# Side-chain changes in a minibinder against a thioredoxin-related protein

The target is a thioredoxin-related protein from Alphaproteobacteria.

Target sequence: MLRSFVLSAAMTVAFFSLAKAETVLLMAEERGCYWCARWTEEIGPIYPKTAVGKTAPLIRYNRRDETPDVLLTNSVRFTPTFILAHDGQEVGRIEGYPGEDFFWALLKSLFTDANIAIDETGKTNDS

Starting binder sequence: ELMKLEDMSPEEMDIVKKFNRYVFKEDGGGDLKELLKFLMNMSKDQARNMISQFKSFLEKNLQ

All structures and binding outcomes here are computed predictions, not measurements.

## Binder helices 1 and 2 against the target's Phe102 and Trp35

Trial 1 makes F19K and F38Y in the starting design, and the predicted effect on affinity is detrimental. Beforehand, the binder's Phe19 in helix 1 rests on the target's Phe102 and Leu106, while Phe38 in binder helix 2 lies against the target's Trp35, Pro98 and Gly99. The variant cannot be placed reliably on the target, so its contacts are unknown. A charged lysine may suit the hydrophobic patch poorly, but either change could be responsible. The starting design remains the running best.

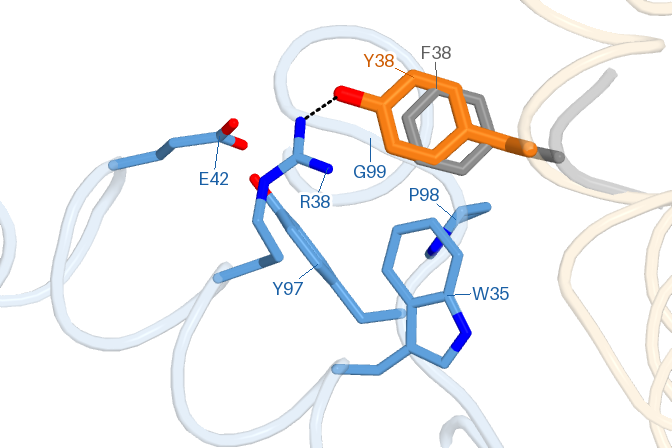
F38Y, with the old side chain in gray, the new one in orange, and target residues including Trp35, Arg38 and Pro98 in blue. In every panel, a dashed line is a polar contact in that particular model; only those that persist from model to model count as bonds in the text.

Trial 2 examines binding for V23M with F54M, and the computed result is a loss relative to the running best. Val23 in binder helix 1 touches the target's Asp101 and Phe102, whereas the longer methionine meets the target's Ala105 instead. Phe54 in binder helix 3 only grazes the target's Pro98 and Leu106, and Met54 keeps no lasting contact. Losing the fit against Phe102 is a plausible cost, though the trial does not separate the changes. Both are dropped.

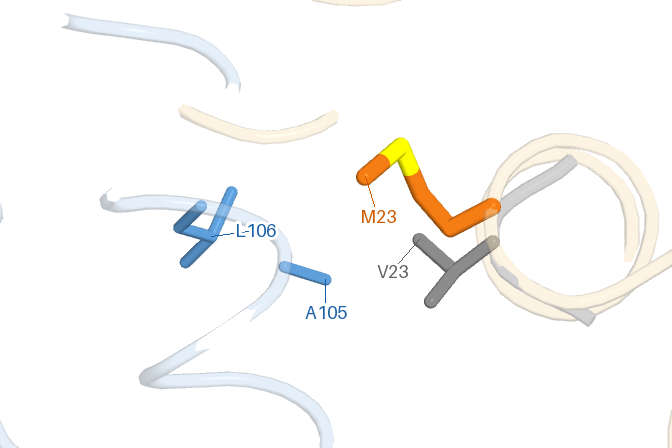
V23M beside the target's Ala105 and Leu106, with the old binder overlaid on the new pose.

Trial 3 tests F38W alone, and predicted recognition of the target is poorer than in the running best. The binder's new tryptophan still lies against the target's Trp35 and Pro98, but loses the contact phenylalanine has with Gly99. The larger ring may be too bulky to settle close to this target loop, so extra hydrophobic surface need not help. The change is discarded.

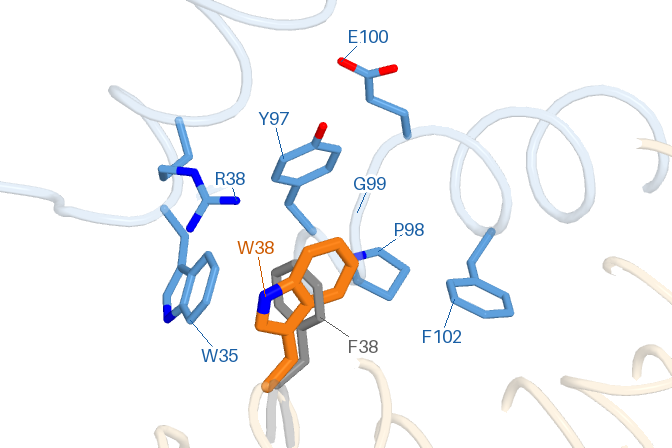
F38W among target residues including Trp35, Pro98 and Gly99.

## Around the target's Trp35, Phe78 and Asp113

Trial 4 pairs N41G with Q46M, and versus the running best the variant is predicted to bind better. Asn41 in binder helix 2 only brushes the target's Trp35, while Gly41 forms a backbone hydrogen bond to it. In binder helix 3, Met46 leans on the target's Phe78 as Gln46 does before it. The binder's Phe38 also gains contact with the target's Arg38.

Removing a side chain may let the backbone approach Trp35, and nonpolar methionine is a natural partner for an aromatic ring. Neither change is tested alone, so the gain belongs to the pair, and both enter the running best.

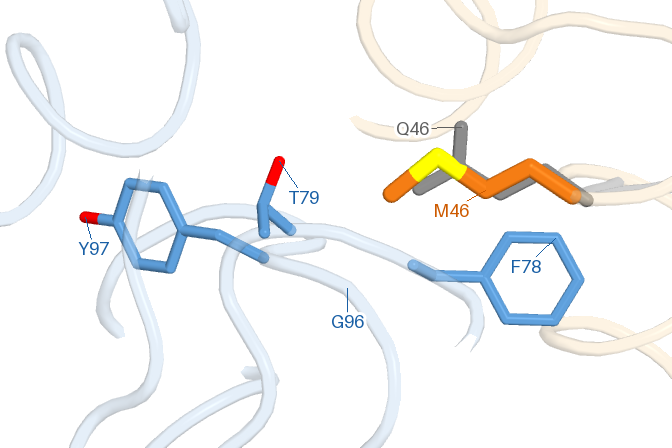
Q46M near the target's Phe78, Thr79, Gly96 and Tyr97.

Trial 5 combines F54M with K60Y, and binding to the target is expected to deteriorate sharply. In the running best, the binder's Phe54 sits against the target's Pro98, a contact methionine does not hold. Farther along binder helix 3, Lys60 forms a salt bridge with the target's Asp113. Tyrosine still touches that aspartate but has no positive charge to pair with it.

Elsewhere, the binder's Val23 and Asp45 pick up the target's Ala105 and Phe78, respectively, and the binder's Phe38 parts from the target's Arg38. The lost salt bridge, the lost ring at position 54, or both could explain the drop. Neither change is kept.

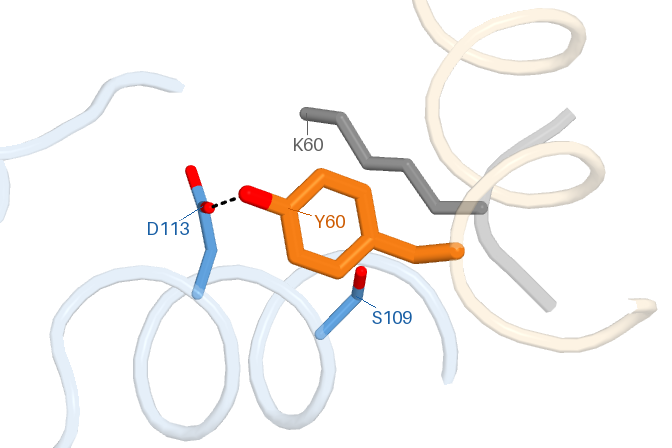
K60Y beside the target's Ser109 and Asp113.

Trial 6 makes F38N, and the variant's predicted affinity for the target increases greatly. The binder's Asn38 keeps contact with the target's Trp35 and Pro98, gives up the packing against Arg38 and Gly99, and adds a hydrogen bond to the Pro98 backbone. The binder's Met42 now reaches the target's Trp35, and the binder's Met50 reaches the target's Tyr97.

A proline's backbone carbonyl can accept a hydrogen bond, which asparagine can donate and phenylalanine cannot. Given the loss with tryptophan, the site seems to prefer a compact polar group that lets its neighbours close in. F38N joins N41G and Q46M in the running best.

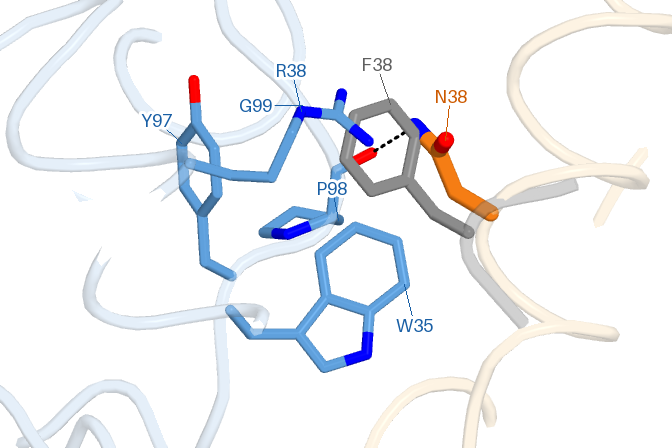
F38N with target residues including Trp35, Arg38, Tyr97 and Pro98.

## Binder helix 3 along the target's Ala105 to Asp113

Trial 7 introduces F57V, and no effect on affinity is expected. Phe57 in binder helix 3 spans the target's Ala105, Leu106 and Ser109, while the shorter valine reaches only Ser109. The ring's other contacts apparently add little, a reminder that a residue can touch the target without contributing much. The running best keeps Phe57.

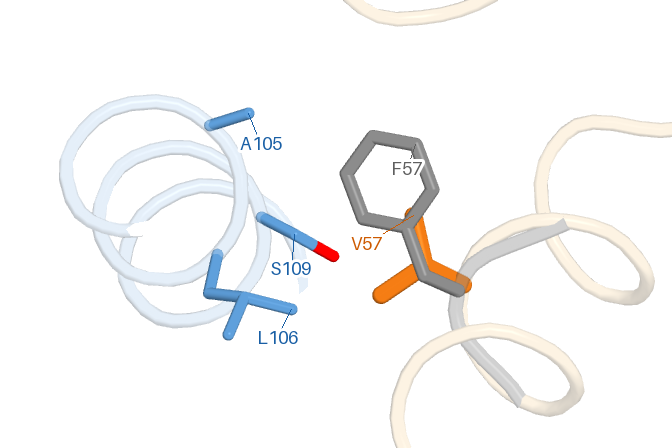
F57V facing the target's Ala105, Leu106 and Ser109.

Trial 8 examines binding for K60R, and the modelled result is parity with the running best. At binder position 60, arginine lies against the target's Asp113 and forms a salt bridge with it, just as lysine does. Either positive side chain appears to serve, and Lys60 stays.

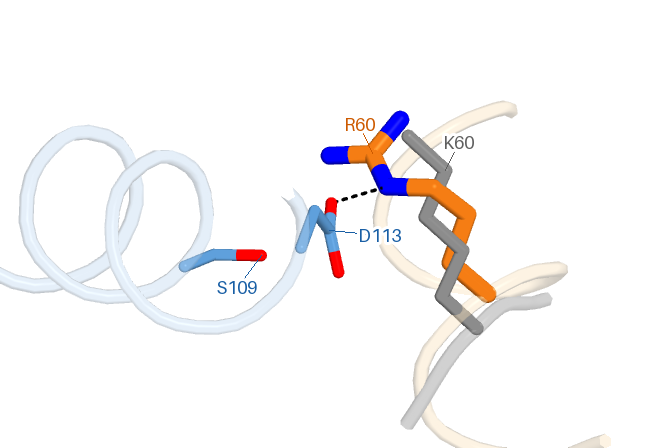
K60R next to the target's Ser109 and Asp113.

In trial 9, with F57D, predicted recognition of the target is about equal to that of the running best. The binder's aspartate keeps contact with the target's Leu106, leaves Ala105, and hydrogen-bonds to Ser109. That bond may offset the lost packing, although the valine result suggests there is little to offset. The change is not adopted.

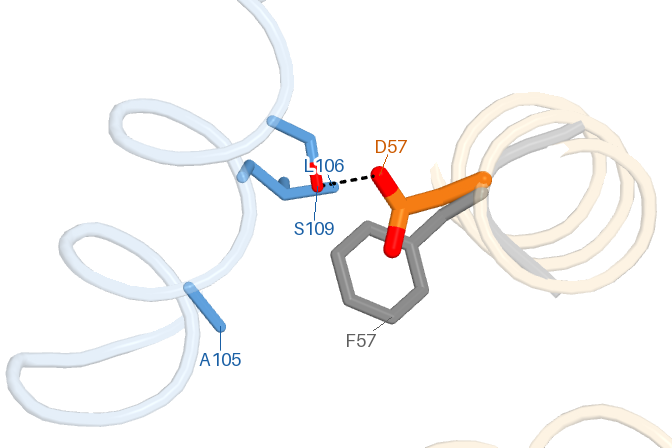
F57D with the target's Ala105, Leu106 and Ser109.

Trial 10 tries F57L, which versus the running best is predicted to bind about equally well. Leucine preserves the contacts with the target's Leu106 and Ser109 and loses the one with Ala105. Aromatic, aliphatic and acidic side chains all fare alike at binder position 57, which points to a tolerant site. Phe57 is retained.

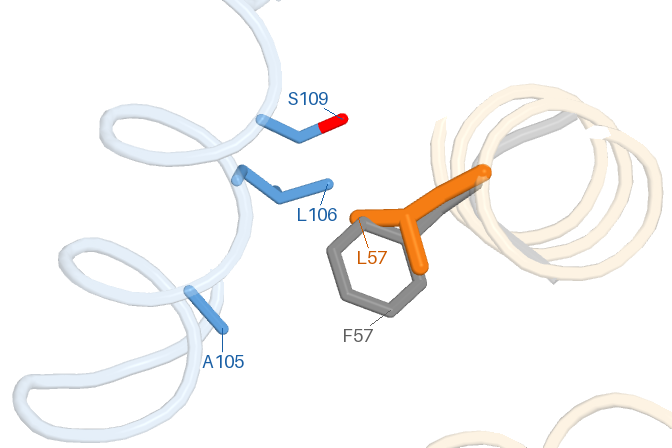
F57L opposite the target's Ala105, Leu106 and Ser109.

## The edges of the interface

Trial 11 makes P10E and E34K, and binding to the target is expected to persist essentially unchanged. Position 10 in binder helix 1 has no stable contact with the target as either proline or glutamate. Glu34 in binder helix 2 just skims the target's Arg38, and Lys34 makes no lasting contact. Reversing a charge near an arginine might look costly, but the original contact is probably too marginal to matter. Neither change carries forward.

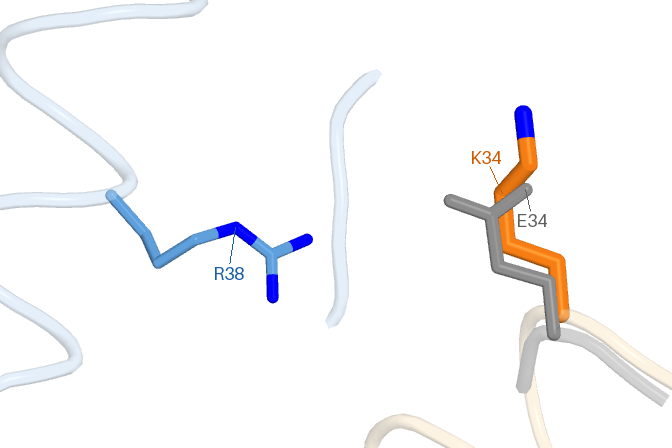
E34K and the target's Arg38.

Trial 12 makes D27Y, and the variant's computed affinity for the target increases. Asp27 in binder helix 1 has no settled partner on the target, whereas tyrosine reaches the target's Ala105. The binder's Gly30, in the following loop, gains a backbone hydrogen bond to the target's Asp101, while the binder's Phe24 loses its contacts with the target's Asp101 and Phe102.

The gain may come from covering alanine's methyl group with a ring, from the new hydrogen bond, or from both. Even a single change can rearrange the contacts around it. D27Y becomes part of the running best.

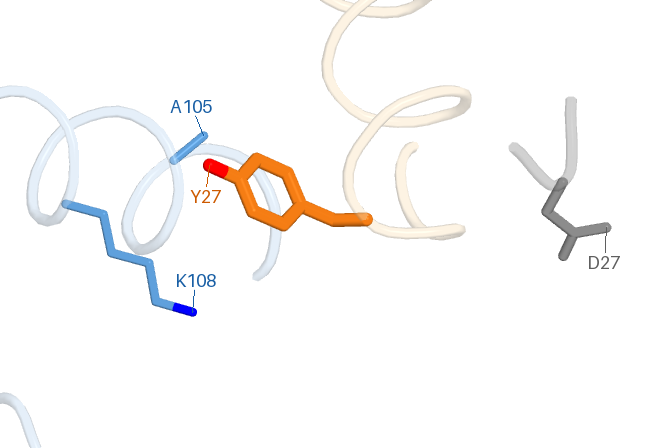
D27Y near the target's Ala105 and Lys108, with the old binder superimposed on the new pose.

Trial 13 introduces N49S, with no predicted effect on affinity. Like asparagine, serine at this position in binder helix 3 touches the target's Phe78 and hydrogen-bonds to its Glu95. The binder's Met50 loses contact with the target's Tyr97, at no evident net cost. A hydroxyl seems able to stand in for the amide, and the running best keeps Asn49.

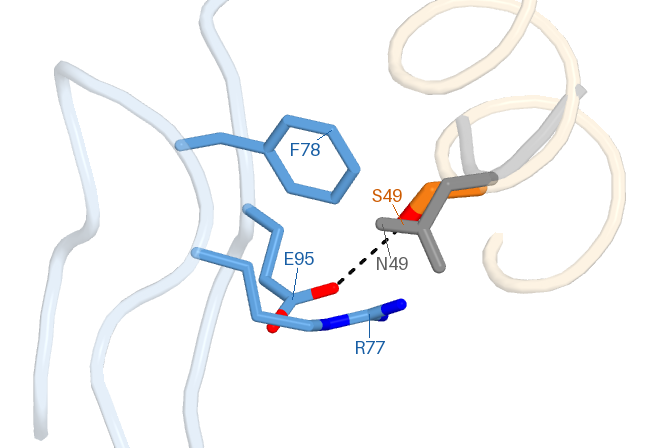
N49S among the target's Arg77, Phe78 and Glu95.

## The binder face around the target's Phe102

Trial 14 examines binding for D31H, and the prediction is parity with the running best. This binder loop residue makes only glancing contact with the target's Phe102, whether it is aspartate or histidine. Its charge and shape probably matter little so far out, and Asp31 stays.

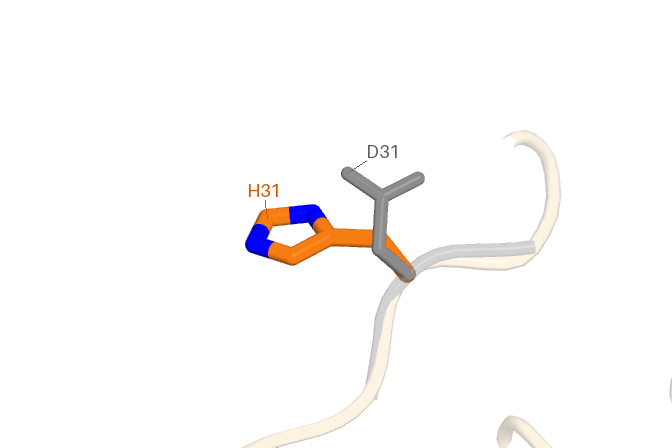
D31H, with no target residue close enough to be drawn.

In trial 15, with V23W, modelled recognition of the target is far poorer than in the running best. Like valine, the binder's Trp23 touches the target's Asp101 and Phe102, and it adds a hydrogen bond to Asp101 and contact with Ala105. However, the binder's Asn20 comes away from the target's Phe102, and the binder's Tyr27 from the target's Ala105.

The bulky ring appears to gain its contacts by displacing its neighbours. A preference for a small residue here would also fit the earlier loss with the pair containing V23M. Val23 is kept.

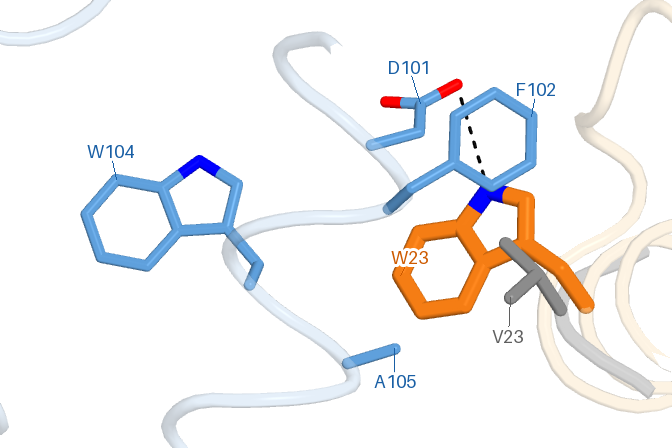
V23W against the target's Asp101, Phe102, Trp104 and Ala105.

Trial 16 tests F19I, and versus the running best it is predicted to bind about as well. The binder's Ile19 stays on the target's Phe102 but no longer reaches Leu106, and the binder's Phe54 gains contact with Phe102, perhaps in compensation. Position 19 apparently does not need a ring if another hydrophobic side chain takes its place. The running best is unchanged.

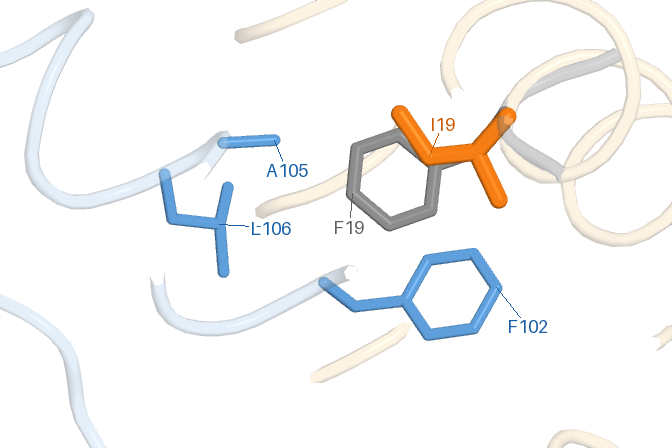
F19I beside the target's Phe102, Ala105 and Leu106.

## The whole interface

The best design overall carries D27Y, F38N, N41G and Q46M. It is predicted to bind far better than the starting design, and its interface is modelled with confidence.

Final binder sequence: ELMKLEDMSPEEMDIVKKFNRYVFKEYGGGDLKELLKNLMGMSKDMARNMISQFKSFLEKNLQ

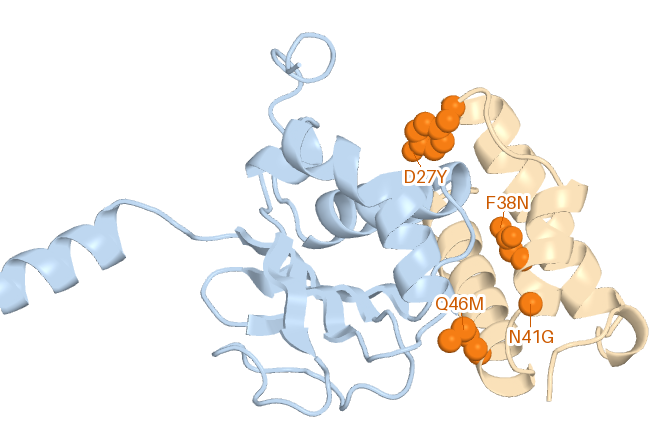
The whole final complex, with the target in pale blue, the binder in pale orange, and side chains that differ from the start as orange spheres.

Around the target's Trp35 and Pro98, the predictions favor a compact hydrogen-bonding side chain at binder position 38. In the final model, Asn38 bonds to both the target's Pro98 backbone and its Arg38. The binder's Gly41 and Met46 are favored as a pair, meeting the target's Trp35 and Phe78. The binder's Met50 covers the target's Gly96 to Pro98, while the binder's polar Asn49 and Gln53 engage the target's Glu95, with serine an equal option at 49.

Along the target helix bearing Phe102, the predictions favor a binder with a hydrophobic residue at 19, a small valine at 23, and a tyrosine at 27 reaching the target's Ala105. Lysine or arginine at binder position 60 complements the target's Asp113, and binder positions 10, 31, 34 and 57 tolerate the changes tried.

The predictions argue against tryptophan at binder positions 23 and 38. They also counsel caution with F19K, F38Y, V23M, F54M and K60Y, although each of these appears only in a losing pair and cannot be blamed alone.